A binder for this site on ribose 5-phosphate isomerase B faced a mixed chemical problem. The surface, built largely from helices, placed hydrophobic side chains among charged ones, so covering the greasy patches risked stripping water from polar groups without giving them new partners. All structures described here were computed models, and every binding outcome was a prediction drawn from them rather than a measurement.

The target sequence was: MKIAIGGDHAGFGLKDDLKTLIESLGHEVEDMGACSTEPSDYPDFARSVGEAVRDGRVERGILVCGSGAGVTVAANKIRGVRATLAHDVYTAHQGVEHDDVNVITMGARIIGPAIATEVVTAFLKAKFSGEERHVRRLNKVLELEAEN

The starting binder was: SSGFTPEEDEQQREAQERTLLRIGLTFKNNPEMKDDLEDFLRFIKEMDESSPYGEHYRIVRDTVEQ

Predicted complex (target, then binder):
Amino acid sequence: MKIAIGGDHAGFGLKDDLKTLIESLGHEVEDMGACSTEPSDYPDFARSVGEAVRDGRVERGILVCGSGAGVTVAANKIRGVRATLAHDVYTAHQGVEHDDVNVITMGARIIGPAIATEVVTAFLKAKFSGEERHVRRLNKVLELEAEN
Amino acid sequence: SSGFTPEEDEQQREAQERTLLRIGLTFKNNPEMKDDLEDFLRFIKEMDESSPYGEHYRIVRDTVEQ
């Protein structure tokens, strides 16, 4: 898959480690920044990753910030993005399988590189189930987006 | 480049293992969650096979399948 990754200054180091992991799993990764530990604003990276997903330039996105909370909010403002904060492998897996999540977010101050590695692995291996109940519920989420 | 020591990372993996055990045993002990249990065990098997930390997933699978 083609993957976009981004994050603010707090997520820079973990984002850099995750790029190597994503490539090792056989995916292509595009780094949307930040490119240093200099202070930066998380909505800028939510925008660039989210737009890449919305516009179909990449299949999925990953955002790494201090806690992940704010960048989740920002990413979900972009049409076509279904973002979830994922600090455990089950949430990352289920978000894709049941809810067609296409962006995960995480906090570099919350989880270390070992858990982040496992979370990203689970996220990238998961596929949307296509089961009737999951499609029905996804369509209701899409209706909410279209109406607002 | 993380602010986490190897001991802290291992503690996080152990905490995740305990969480996965709770989830799996909840599904196993509730017959209405049979489909969730099957999905869960398939997921755990995939992680056991693909993760460098596969021991944690194998423990979960073995315990839930007993």

The binder's first helix ran past target residues I111 to I115 and on toward V89 and Y90, while its second helix faced target H93, T121 and K125. Each step edited the baseline, the best design so far, beginning with this one.

Step 1, F4V/D39S, left predicted affinity about the same. In the binder's N-terminal loop, valine kept phenylalanine's contacts with target I110, I111 and G112 but lost R109. In the second helix, serine replaced a like-charge encounter with target E97 by a hydrogen bond. A gain and a loss may have cancelled, and neither edit was kept.

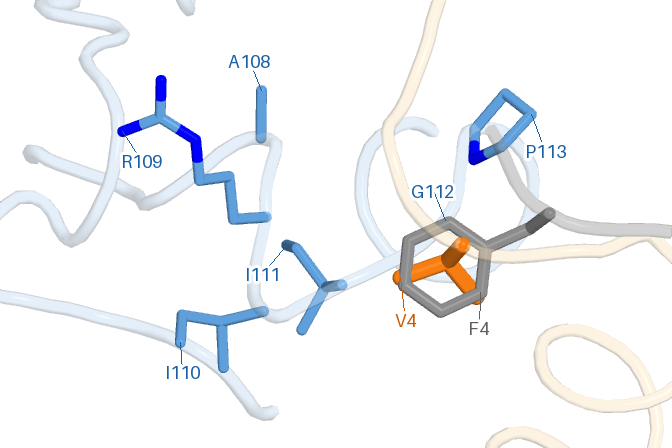
F4V beside target R109 to G112, with the old side chain in gray, the new one in orange and target residues in blue. Each close-up shows one of several predicted models, with close polar atoms joined by dashes; the text goes by what most predictions agree on, which may be fewer bonds.

In step 2, S50M gave a binder predicted to bind more tightly. Serine, at the end of the second helix, had touched only target K125, whereas methionine also reached T121. Its longer, nonpolar chain probably covered more of their hydrocarbon surface. This design became the baseline.

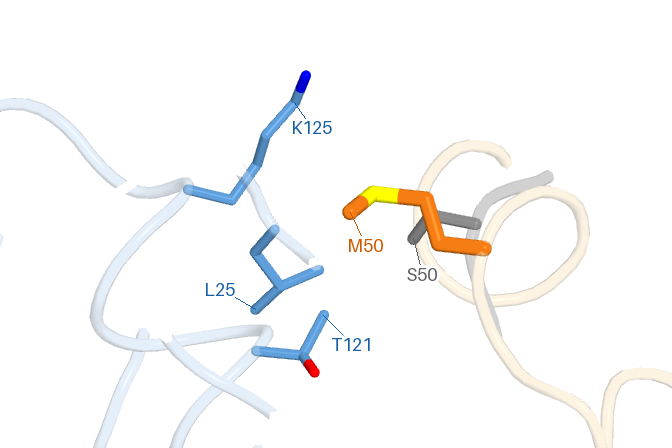
S50M near target T121 and K125.

Step 3 tried F4I/F40L/F43Y, and predicted affinity was lower. The binder's F4 had lain against target R109, I111 and G112, F40 against Y90, and F43 against V89, Y90, H93 and A122. The variant could not be placed reliably, so no single edit could be blamed, and all were discarded.

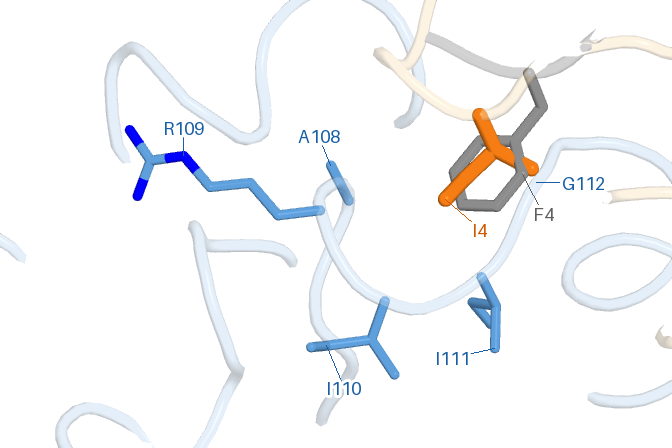
F4I with target A108 to G112.

With D9N, step 4 raised predicted affinity. Aspartate in the first helix had simply rested against target A114. Asparagine also touched P113 and hydrogen-bonded to the A114 backbone, while binder S1 gained contacts with target G13 and D17. A neutral amide is less costly to bury than a carboxylate, which may have helped. The baseline now included N9.

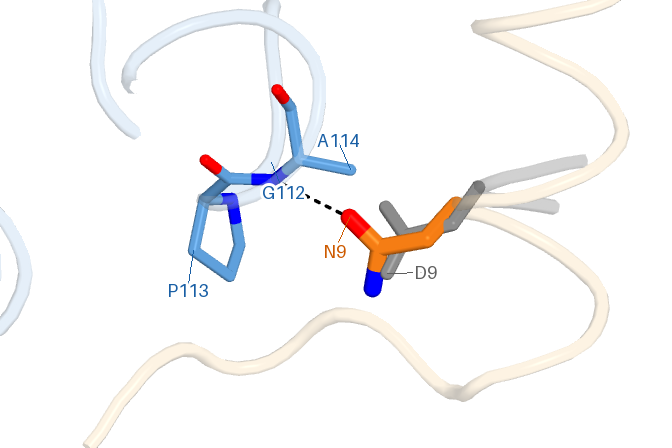
D9N next to target P113 and A114.

Step 5 introduced Q12E/F43L, and the design was predicted to bind more tightly. Glutamine in the first helix had hydrogen-bonded to the backbone of target I110 and G112; glutamate bonded to that of G112, A114 and I115. A target helix begins here, and the exposed NH groups at a helix start generally suit a negative charge. Leucine retained phenylalanine's contacts with target V89, Y90 and H93. The contacts pointed toward E12, although this step could not separate the edits. Both were carried forward.

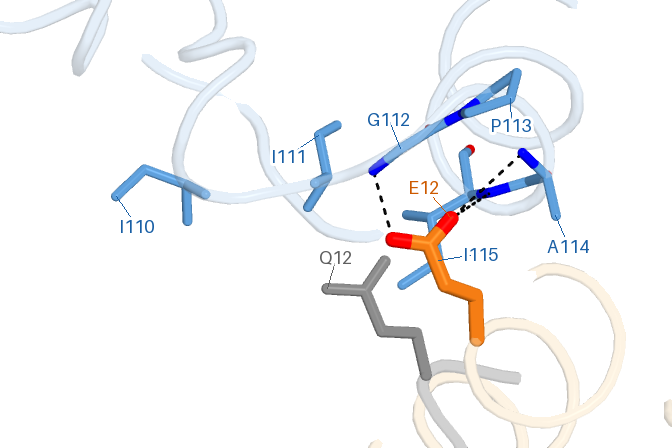
Q12E along target I110 to I115.

Predicted affinity was higher after step 6, F4Y/R13M/Q16M. Tyrosine lay against target G112 and P113, as phenylalanine had. In the first helix, M13 added target E118 to arginine's contact with A114, and M16 added I115 and E118 to glutamine's contacts with D88 and V89. The flexible methionines plausibly filled out the interface, but the credit belonged to the set, which entered the baseline together.

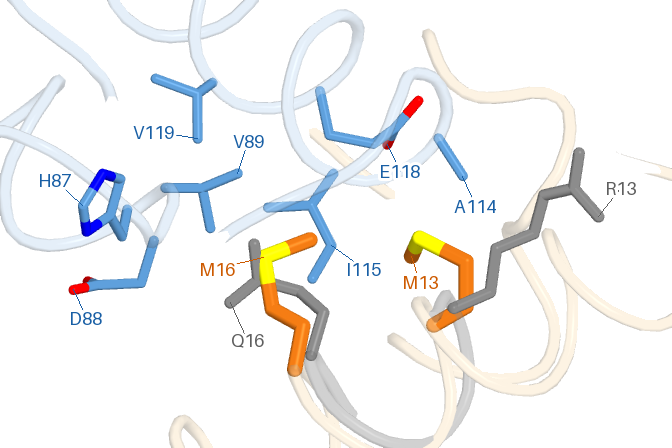
Q16M and R13M among target D88, V89, A114, I115 and E118.

Step 7, S51Y, lowered predicted affinity and was not kept. Serine in the loop after the second helix had hydrogen-bonded to target E118. Tyrosine found no lasting partner, and binder M50 lost target K125. Both side chains carry a hydroxyl, but tyrosine presumably held it too far out to make the same bond.

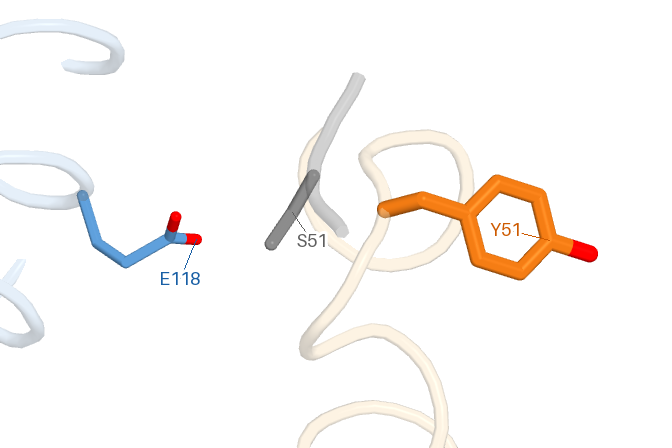
S51Y and target E118.

The E12L/L20W variant of step 8 was predicted to bind far more weakly, and no dependable complex emerged. Leucine could not form glutamate's hydrogen bonds to the target backbone, and tryptophan added considerable bulk where binder L20 had met target V89. Either might have been responsible, and the baseline stood.

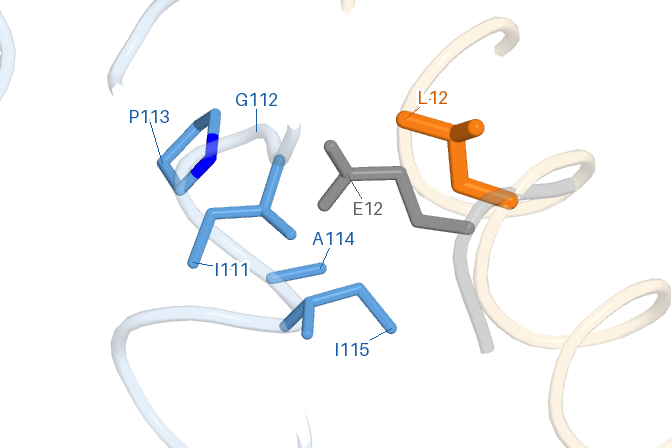
E12L beside target I111 to I115.

For M13Q, in step 9, predicted affinity was lower. Methionine had lain across target A114 and E118, but glutamine only grazed A114, and the neighboring binder M16 lost target D88, V89 and I115. Since the two side chains are similar in length, methionine's nonpolar character seemed to matter, perhaps also in steadying its neighbor. M13 stayed.

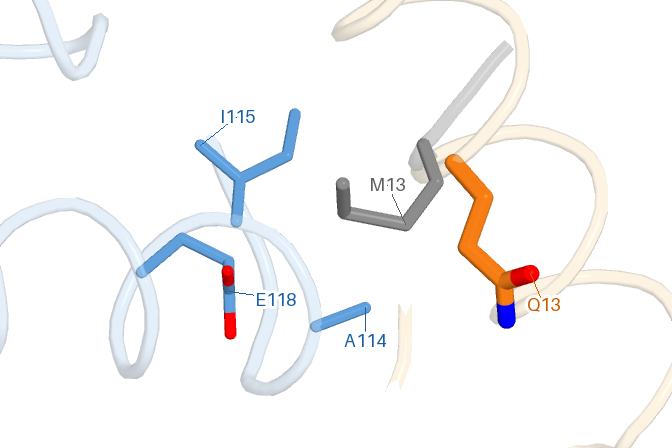
M13Q near target A114, I115 and E118.

Step 10 made Y4D, and predicted affinity fell sharply. The tyrosine ring had covered target G112 and P113, whereas aspartate held no consistent contact, and binder S2 lost its backbone hydrogen bond to target D17. A small, charged side chain probably preferred water to this surface, loosening the loop. The edit was dropped.

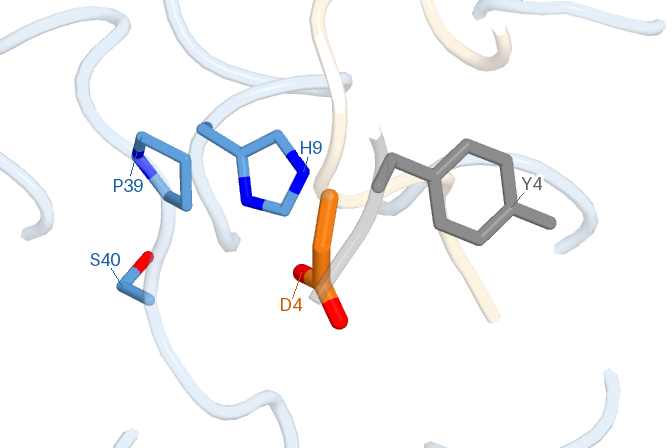
Y4D, with the old binder laid onto the new pose and target H9, P39 and S40 drawn.

Reversing an earlier edit with M16Q in step 11 made little difference to predicted affinity. Glutamine kept target D88 and I115 while giving up V89 and E118. Those extra contacts were apparently worth little, suggesting that the gain in step 6 came mainly from the other edits. The baseline retained M16.

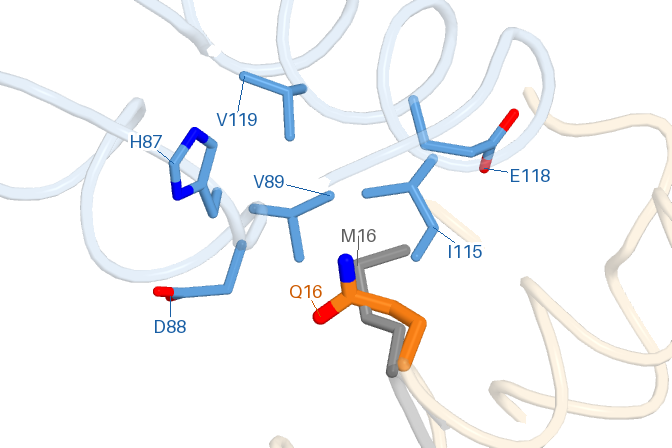
M16Q among target D88, V89, I115 and E118.

Step 12 combined L43Y/E46Y/P52K, giving much lower predicted affinity. Y43 lost leucine's contact with target V89 but hydrogen-bonded to Q94 and E97. Y46 lay against target K125, which glutamate had only brushed, and K52 lost proline's faint contact with target E118. Meanwhile binder M50 lost both T121 and K125 on the target. The new hydrogen bonds evidently did not compensate for the disturbed packing, though its source was unresolved. None of the edits was adopted.

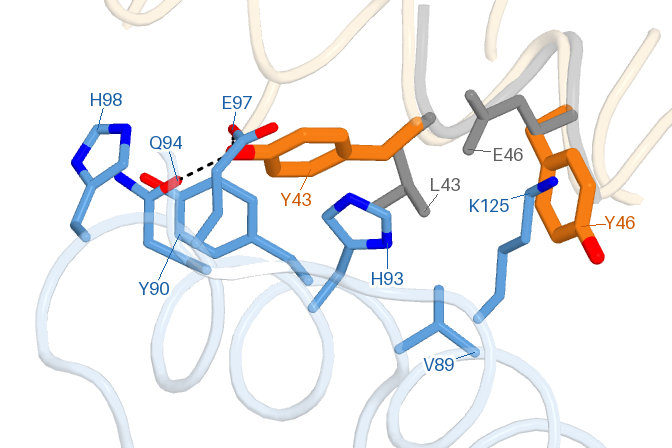
L43Y and E46Y facing target V89, Y90, H93, Q94, E97 and K125.

In step 13, I23L left predicted affinity essentially unchanged. Both isomers rested against target Y90 from the first helix, although binder T19 lost target D88 in the variant. Either branching pattern seemed to serve, and I23 remained.

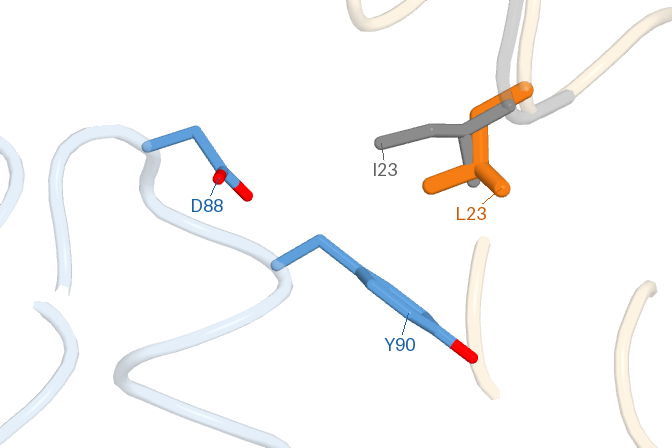
I23L with target D88 and Y90.

Step 14, M16F, was predicted to bind much more weakly. Phenylalanine kept target V89, I115 and E118 but lost D88. Along the same helix, binder E12, T19 and I23 lost target A114, D88 and Y90, respectively. Because both methionine and glutamine had been tolerated, the wide, rigid ring probably pushed the helix out of position. It was rejected.

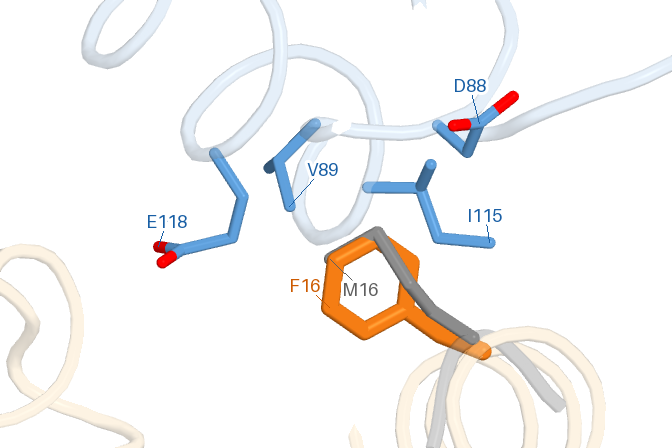
M16F among target D88, V89, I115 and E118.

After E12W/Y57N in step 15, predicted affinity was far lower, and the binding geometry was uncertain. The edits removed both the carboxylate that bonded to the target backbone and the third-helix tyrosine that bonded to target E118. Their effects could not be separated, and neither was kept.

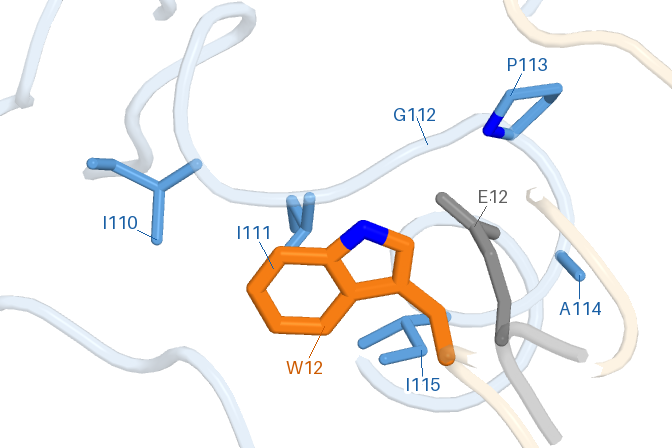
E12W beside target I110 to I115.

E12V alone, in step 16, caused a large drop in predicted affinity. Valine touched only target I115, and the hydrogen bonds to the G112, A114 and I115 backbone vanished. This isolated position 12 and suggested that its loss could have sufficed to explain steps 8 and 15. Glutamate stayed in the baseline.

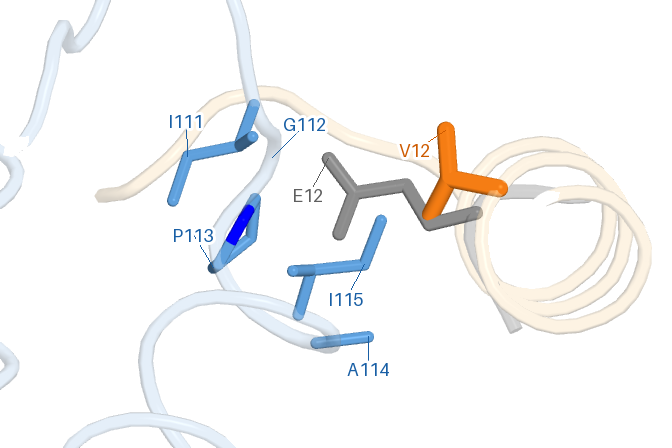
E12V near target G112, A114 and I115.

Step 17 tested S1G/N9Q/E12Q, which was predicted to bind more weakly. G1 made a backbone hydrogen bond to target D17, which serine had only skimmed, and Q9 added target P113 and a bond to the A114 backbone. Q12, however, kept only the G112 hydrogen bond. The result fitted a preference for charge at position 12 without proving it, and the baseline was unchanged.

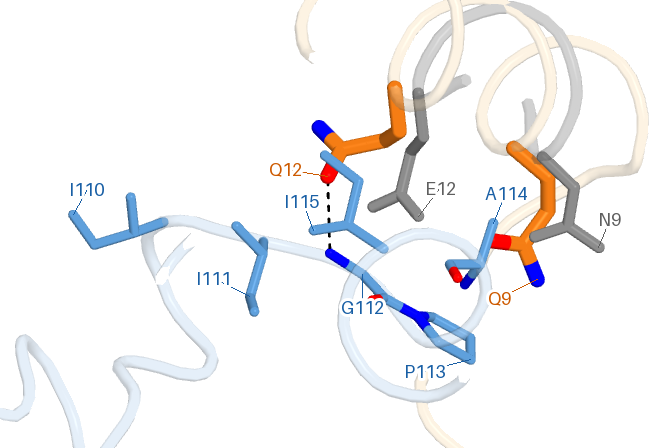
E12Q and N9Q along target I110 to I115.

With E17A/M50S in step 18, predicted affinity stayed about level. Binder position 17 had no persistent target contact in either form. S50 lost target T121 and scarcely reached K125, while binder M47 lost target T121 and A122. The contacts did not explain the tie. Either alanine offset a loss, perhaps by favoring the helix, or M50 mattered less than it had in step 2. The edits were not adopted.

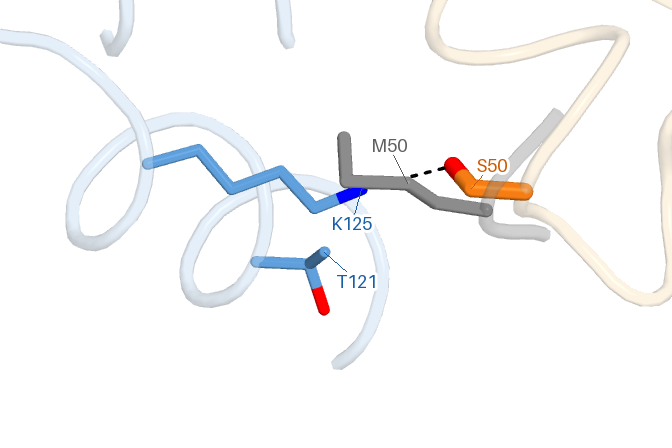
M50S near target T121 and K125.

The best design was therefore the one from step 6, carrying F4Y/D9N/Q12E/R13M/Q16M/F43L/S50M. It was predicted to bind far more tightly than the starting binder, with a confidently modeled interface.

Its sequence was: SSGYTPEENEQEMEAMERTLLRIGLTFKNNPEMKDDLEDFLRLIKEMDEMSPYGEHYRIVRDTVEQ

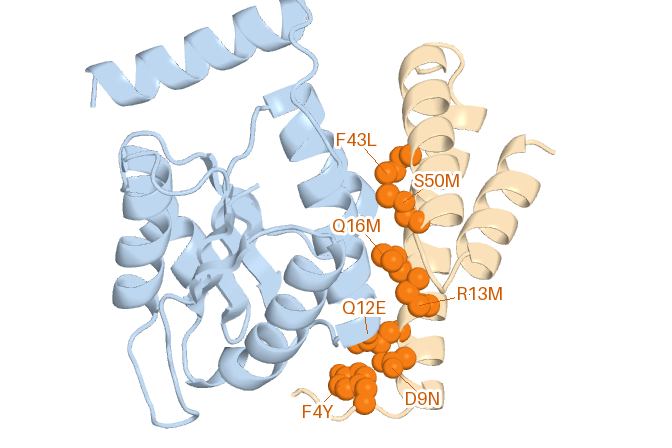
The whole final complex, with the target in pale blue, the binder in pale orange and side chains that differ from the start as orange spheres.

Above all, the predictions favored glutamate at binder position 12, bonded to the backbone of target G112, A114 and I115. Around it, they favored an uncharged, hydrophobic side chain at 4, a neutral amide at 9, methionine at 13 and a slender, flexible residue at 16. Binder L20, I23, F27, F40 and L43 covered target V89 and Y90, with leucine also acceptable at 23. The hydroxyls of binder S51 and Y57 bonded to target E118, and methionine at 50 offered a less certain benefit over target T121 and K125. The predictions disfavored hydrophobic replacements at 12, aspartate at 4, glutamine at 13 and aromatic rings at 16 or 51. Tyrosine at 43 was also suspect, although it appeared only alongside other edits.